Engineer: A methionine on one of the target's helices lies against binder phenylalanines from both a helix and a strand. The target is a bacterial transcription factor zinc-finger domain-containing protein, and our starting design is an 87-residue minibinder.

Target: MNCPVCRKAMVVLELNQVEIDYCVACGGIWLDAGELELLLGNSGAKDDVLKSFTPDTGTKERKIRCPICSKKMIKVICGKENKVLIDRCPNNDGLWFDEGELYQIVKMGGLGENDKVTEMLKDMLGAHLFTDEHRRVRR

Starting binder: NDNFIELEEYTIKIKGEEYNVLEVRIPRRYGFIFLKLLFKLGLNPYRAIFEEDSFTAFIKELKKKKKEFKEKDKITKKVLKIIKALQ

The two are predicted to dock like this:
Amino acid sequence: MNCPVCRKAMVVLELNQVEIDYCVACGGIWLDAGELELLLGNSGAKDDVLKSFTPDTGTKERKIRCPICSKKMIKVICGKENKVLIDRCPNNDGLWFDEGELYQIVKMGGLGENDKVTEMLKDMLGAHLFTDEHRRVRR
Amino acid sequence: NDNFIELEEYTIKIKGEEYNVLEVRIPRRYGFIFLKLLFKLGLNPYRAIFEEDSFTAFIKELKKKKKEFKEKDKITKKVLKIIKALQ
């Protein structure tokens, strides 16, 4: 599966037994339909997050295409107070998250700092800082 | 026992088509940093598996596996160079 942003091949990895596609180049994540629900598990705010999705009608941005069906994806807002803009396939193939967006959403869903999902998403974000030449030997 | 960490190449079938892919097993510690460094070196693994690790065991195992990666000898040398930079 190729990244809808940079078109490079994505890496398959597991996030708490859920297989996801991760773009090493841009840090984005693709989740197949239903996978976000699995990642949120039985967290207390799961239903609130899943019910908070609304179409974004006001943004004129470049639309990216679904990596499965190639149709232009729909911008969708997740959340009430801390809104996160993501992409959804019109054929319900899945969801695309830019770097850091899935982390924000799982936090809204009530996953704690010690959750395996939260820890891995933080490590994904931290890898940018560590690849700086001045910081390669730190940690 | 130390966890082994390796680069493995194998064939998968997707809708009847065969693809030669690279799988990496890397330490959970620093795993995404390693993945990004591999990508910068022109490696594009199909799947990444993060193992609970000893970083020392990772280095030892990579040195042992170097001679098994005939097609990927250049890749093994690059990964060893990255590991030295992290120490």
């Amino acid at each position: 599966m190729n990244c809808p942003v940079c078109r490079k091949a994505m890496v398959v990895l597991e996030l708490n037994q859920v297989e996801i596609d991760y773009c090493v180049a841009c840090g984005g994540i693709w989740l197949d339909a239903g996978e976000l629900e699995l990642l949120l598990g039985n967290s207390g705010a799961k239903d609130d997050v899943l019910k908070s999705f609304t179409p974004d009608t006001g943004t004129k941005e470049r639309k990216i295409r679904c990596p499965i069906c190639s149709k232009k994806m729909i911008k969708v807002i997740c959340g009430k107070e801390n809104k996160v803009l993501i992409d959804r396939c019109p054929n319900n193939d899945g969801l695309w998250f830019d770097e850091g967006e899935l982390y924000q959403i799982v936090k809204m869903g009530g996953l704690g700092e010690n959750d395996k999902v939260t820890e891995m998403l933080k490590d994904m974000l931290g890898a940018h800082l560590f690849t700086d030449e001045h910081r390669r030997v730190r940690r | 026992n130390d966890n082994f960490i390796e680069l493995e190449e194998y064939t998968i079938k997707i809708k009847g088509e065969e693809y030669n892919v690279l799988e990496v097993r890397i330490p959970r510690r620093y795993g995404f940093i390693f993945l990004k460094l591999l990508f910068k070196l022109g490696l594009n693994p199909y799947r990444a598996i993060f193992e609970e690790d000893s970083f020392t065991a990772f280095i030892k195992e990579l040195k042992k596996k170097k001679k098994e990666f005939k097609e990927k000898d250049k890749i093994t040398k690059k990964v060893l160079k990255i590991i030295k930079a992290l120490q």

Analyst: That methionine is M120, and the binder residues are F32 and F50. The binder's first helix lies across the target, while its third strand pairs with the target's strand at V12. Every structure and binding outcome here is computed from a model, not measured.

Engineer: What happens with L35N and K40R, both in the binder's first helix?

Analyst: They bring a predicted loss, and no reliable pose. L35 rests against the target's Y22 and V24, while K40 only grazes T131. A polar asparagine may suit that hydrophobic patch poorly, though the mutations aren't separated.

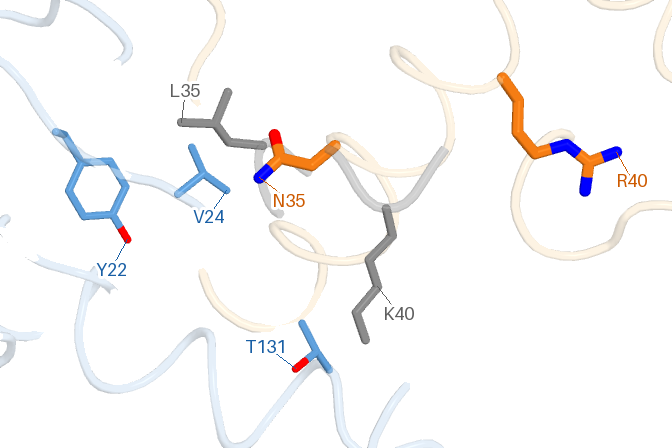
L35N and K40R laid onto the earlier pose near Y22, V24 and T131, with old side chains gray, new ones orange and target residues blue. Here and below, any dashes link polar atoms that lie close in one sampled model; the discussion ignores those that don't recur across predictions.

Engineer: And F39H in that helix, with P45A in the following loop?

Analyst: The calculation disfavors the pair and leaves its placement uncertain. F39 covers the target's K8, V24 and A25, and P45 brushes M10 and V11. Histidine is more polar and alanine loosens the loop, so either could matter.

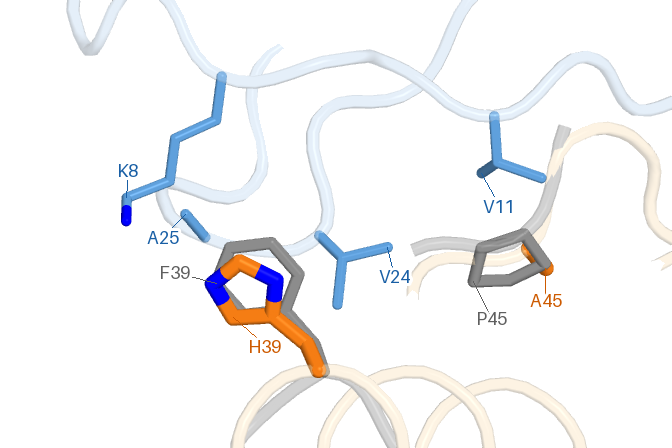
F39H and P45A near target K8, V11, V24 and A25.

Engineer: What about F50L in the third strand and E52D just beyond it?

Analyst: That is a large predicted gain, so both are carried forward. L50 keeps the contacts with the target's L13 and M120, and D52 forms a salt bridge to K116 that E52 lacked. Binder A48 and L50 gain backbone hydrogen bonds to target E14, and R47 gains a salt bridge to it. The smaller side chains may let the strands pair more closely, outweighing the lost contacts of binder R28 with D123 and L86 with F130.

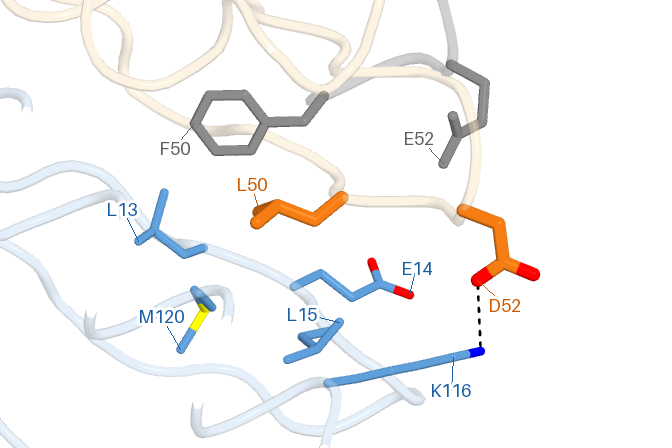
F50L and E52D beside target L13, E14, K116 and M120.

Engineer: From that design, how do the loop mutations K15G and N44V fare?

Analyst: By the model, this mutant is far less likely to bind, with no dependable pose. Neither original residue holds a steady contact with the target, so the contacts don't explain it.

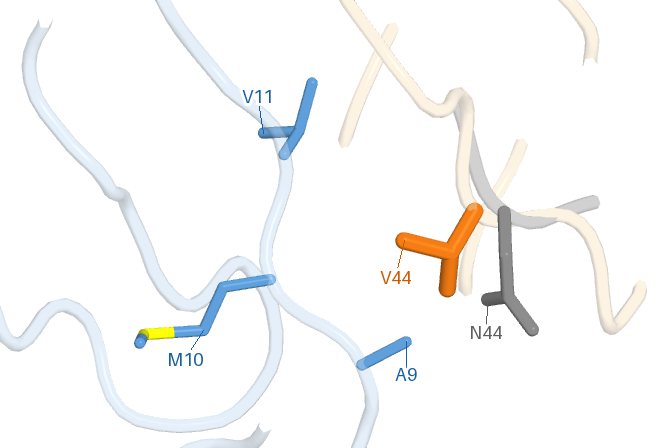
N44V near target A9, M10 and V11.

Engineer: Suppose we make L62K in the fourth strand, with E71R and V79A in the second helix.

Analyst: The prediction is essentially unchanged, so they aren't kept. None engages the target before or after. Binder L86 regains its contact with F130, to no evident benefit.

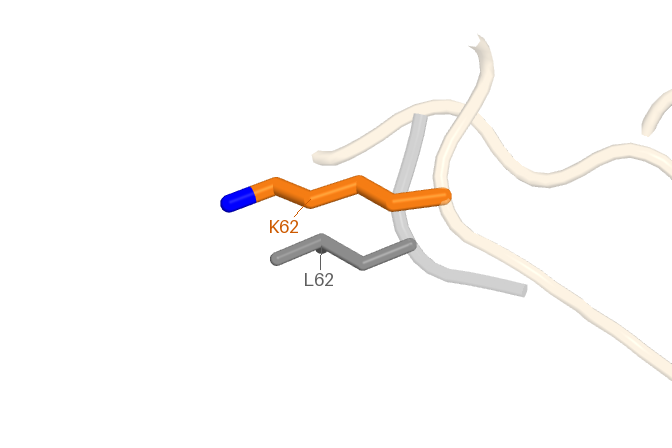
L62K, with no target residue close enough to draw.

Engineer: What if D52E restores the glutamate, alongside K65F and E68R?

Analyst: That is expected to hurt badly, and the model cannot settle on a pose. Binder D52 pairs with the target's K116, whereas K65 and E68 have no lasting contacts. The longer acid may fit that pairing poorly, though the other mutations could disturb the fold.

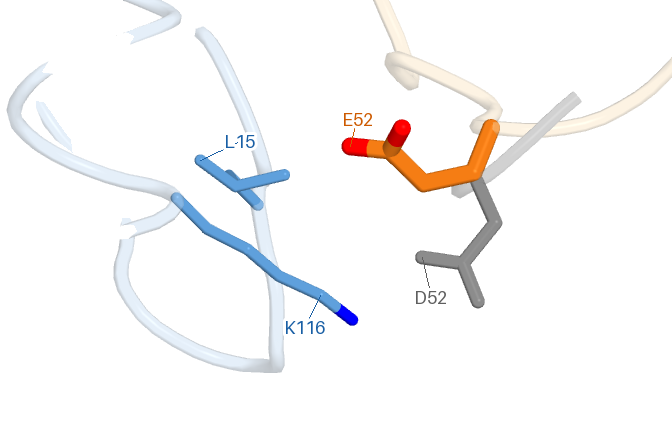
D52E near target L15 and K116.

Engineer: How about Y46H, R47E and I49M along the third strand?

Analyst: They give a large predicted loss. H46 keeps the backbone hydrogen bond to target V12, and M49 skims E14 as I49 does. But E47 gives up arginine's salt bridges to E14 and E19, and binder L50 loses touch with L13. Placing an acid beside acids is the likeliest problem, and new bridges from binder R28 to E119 and D123 don't compensate.

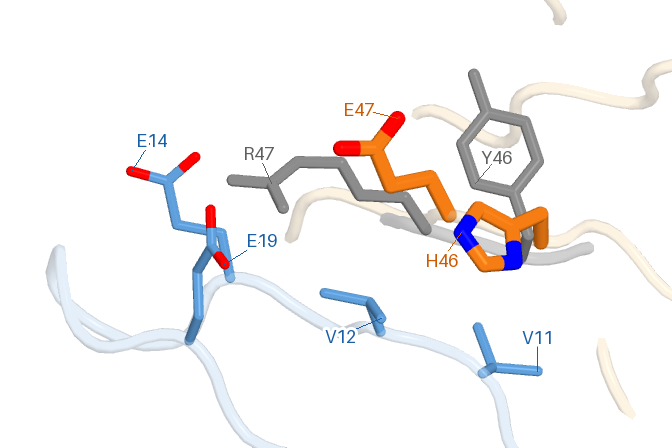
R47E and Y46H beside target V11, V12, E14 and E19.

Engineer: And F39L, R47I and L50K together?

Analyst: The calculation strongly disfavors them and finds no trustworthy pose. Isoleucine cannot replace R47's bridges to the target's E14 and E19, lysine brings charge toward L13 and M120, and leucine replaces the ring over V24. Their shares can't be separated.

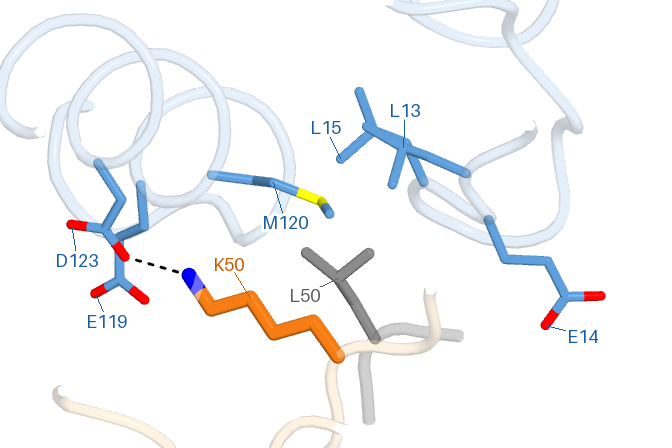
L50K near target L13, E14, M120 and D123.

Engineer: What does K36F in the first helix do with R47N?

Analyst: Binding becomes much less likely in the model, and the placement is unresolved. Binder K36 hydrogen-bonds to the target's H128 and the backbone of V24, which phenylalanine cannot do. N47 also lacks the charge and reach that probably suit E14 and E19.

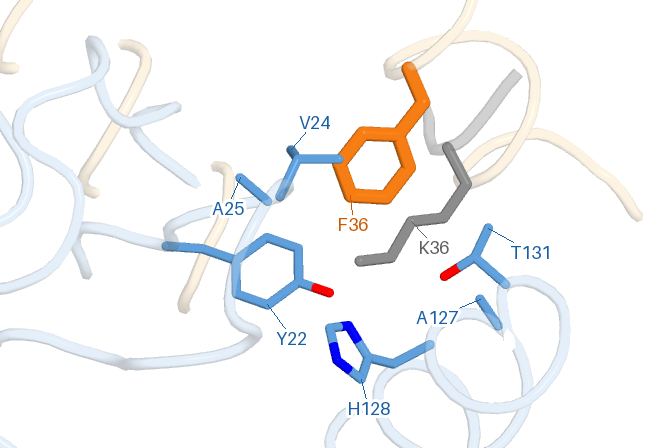
K36F laid onto the earlier pose near target V24, A127 and H128.

Engineer: Take I33F, L37V and K40I, all in the first helix.

Analyst: A large loss is predicted, without a convincing pose. I33 sits against the target's A127, L37 has no steady partner, and K40 just reaches T131. A ring may crowd A127, or the beta-branched valine and isoleucine may weaken the helix.

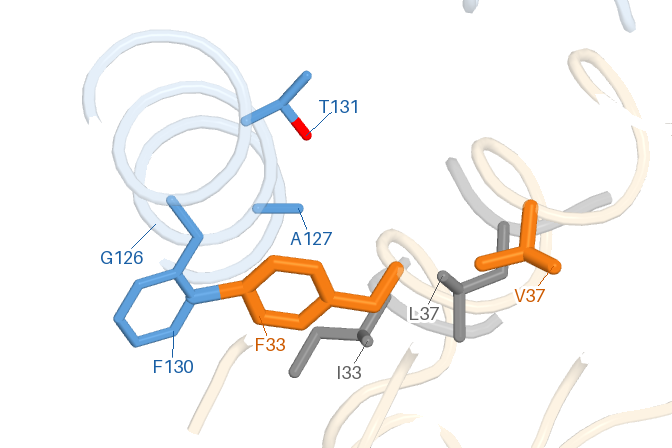
I33F and L37V near target A127, F130 and T131.

Engineer: What about histidines, as K36H and R47H?

Analyst: These are expected to hurt greatly, and no clear pose emerges. Histidine is shorter and mostly neutral, so it plausibly replaces neither K36's reach to the target's V24 backbone nor R47's bridges to E14 and E19.

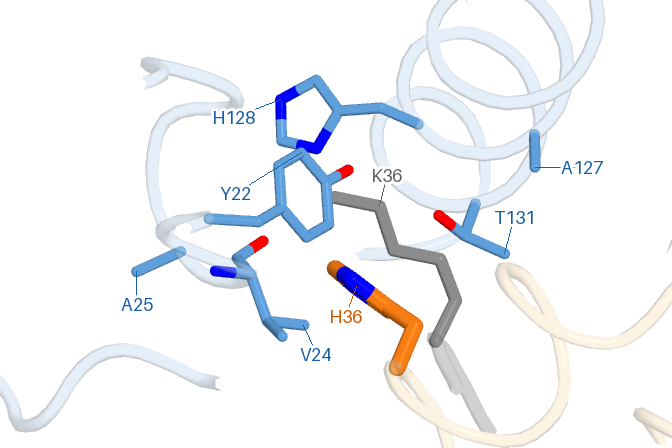
K36H near target V24, A127 and H128.

Engineer: How does F39W combine with L50K?

Analyst: The pair is heavily disfavored by the calculation. W39 retains the contacts with target K8, V24 and A25. K50 still touches M120 and bridges to D123, but loses L13 and the backbone bond to E14. Binder F32 also leaves Y22, while R28 gains a bridge to E119. I infer that the new salt bridges are poor substitutes for hydrophobic packing and strand pairing.

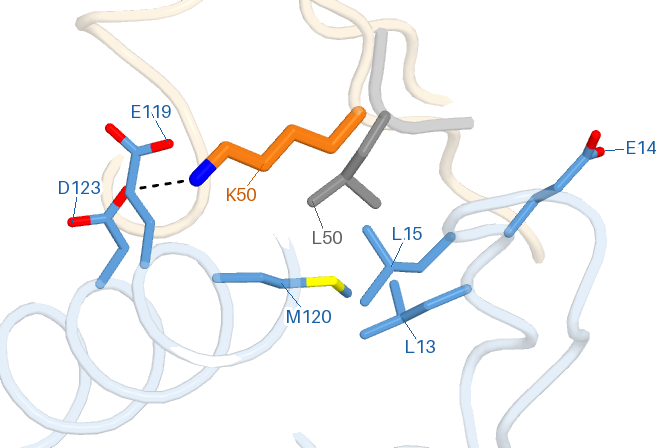
L50K beside target L13, E14, M120 and D123.

Engineer: What about the conservative pair F32Y and R47K?

Analyst: It is a predicted loss. Binder F32 nestles among L13, Y22, M120, D123 and M124. Of these, Y32 keeps only M124, shifting toward G126 and hydrogen-bonding to H128, perhaps because its hydroxyl fits the original pocket poorly. K47 holds E19 but drops E14 and V12. Binder I33 and K36 lose A127 and H128 respectively, and added contacts from R28 and I49 don't rescue it.

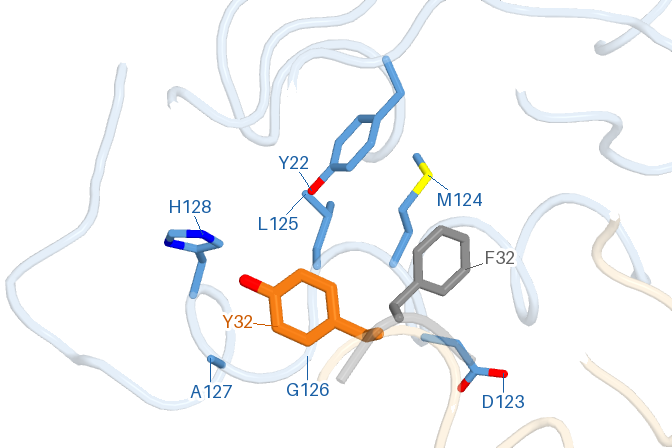
F32Y near target Y22, M124, G126 and H128.

Engineer: And F32Y with K40Y and P45N?

Analyst: This mutant is far less likely to bind, by the model, which cannot place it reliably. K40 and P45 touch the target only lightly, so the hydroxyl near L13 and M120 is again a suspect, as is losing proline's rigidity.

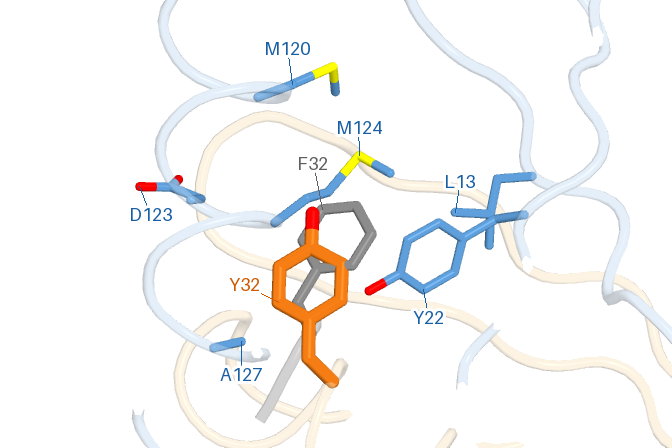
F32Y near target L13, Y22, M120 and M124.

Engineer: What if we make L35F and P45L?

Analyst: The predicted loss is large, and the pose is uncertain. In the best design so far, L35 lightly touches the target's L13, Y22 and V24, and P45 skirts M10 and V11. Larger side chains may not fit there, or the loop may need its proline.

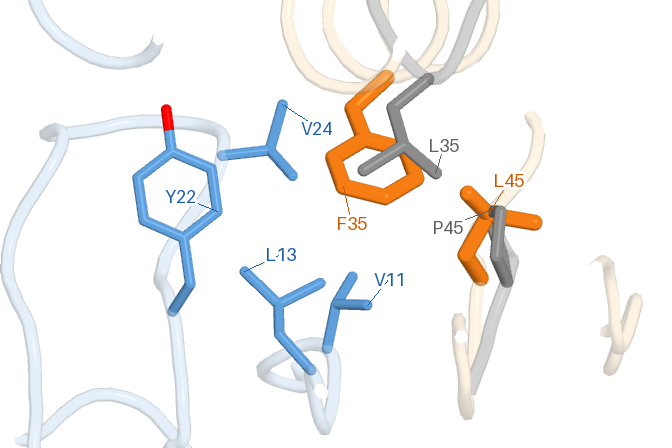
L35F and P45L near target V11, L13, Y22 and V24.

Engineer: How do D2N, near the binder's N-terminus, F39N and N44V fare?

Analyst: They yield a predicted gain, and all are carried forward. Position 2 makes no steady contact either way. N39 keeps the target's V24 but releases K8 and A25, while V44 finds new contacts with A9 and M10. Binder I49 settles against E14, and K36 loses its hydrogen bond to H128. The smaller residue at 39 may let valine approach the target's loop. N44V also appears in the disfavored mutant with K15G, so it can't take sole credit.

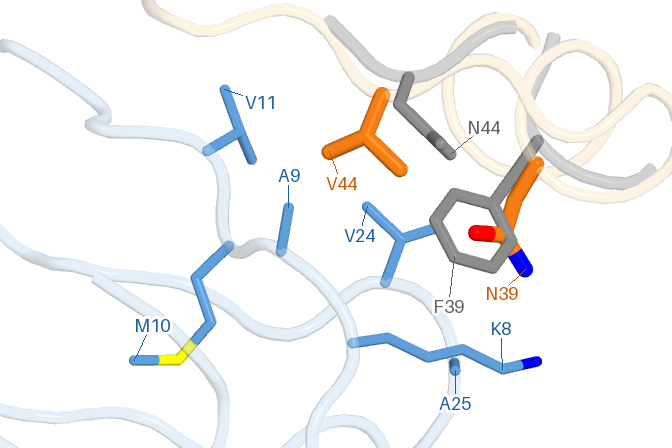
F39N and N44V beside target K8, A9, M10 and V24.

Engineer: On that design, what do E9R and F58Y do, in the first and fourth strands?

Analyst: They make no appreciable predicted difference and aren't retained. Neither position engages the target before or after. Binder K36 recovers its hydrogen bond to H128, while V44 loses M10.

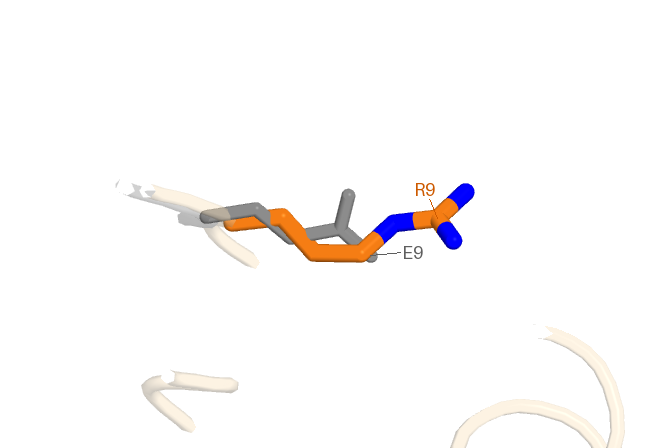
E9R, with no target residue near enough to show.

Engineer: Which design comes out best overall?

Analyst: The one carrying D2N, F39N, N44V, F50L and E52D. It is a large predicted gain over the start, with a confidently modelled interface.

Final binder: NNNFIELEEYTIKIKGEEYNVLEVRIPRRYGFIFLKLLNKLGLVPYRAILEDDSFTAFIKELKKKKKEFKEKDKITKKVLKIIKALQ

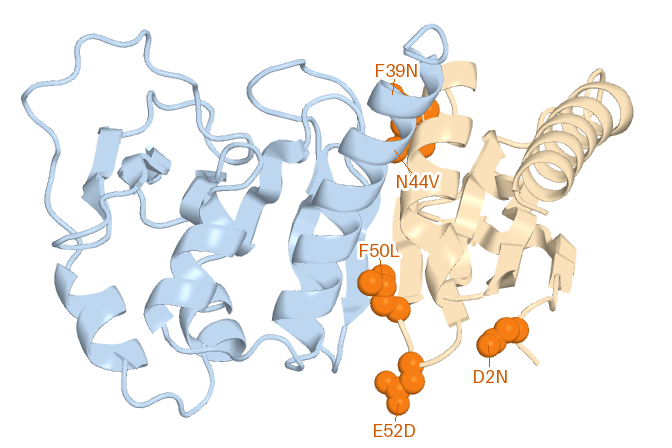
The final complex, with the target pale blue, the binder pale orange and side chains that differ from the start as orange spheres.

Engineer: So what does this target want from a binder?

Analyst: The predictions favor a binder strand, positions 46 to 50, paired with the target's backbone at V12 and E14. Beside it they favor hydrophobic cover for L13 and M120, from phenylalanine at 32 and leucine at 50. Around that core, they favor arginine at 47 for E14 and E19, aspartate at 52 for K116, and lysine at 36 for the V24 backbone. Binder I33 and L35 add nonpolar contacts, and valine at 44 reaches A9 and M10 when accompanied by asparagine at 39.

The calculation disfavors mutants with lysine at 50, tyrosine at 32, a ring at 36, or replacements for R47 or P45. These mutations all come in combinations, so each preference is an inference.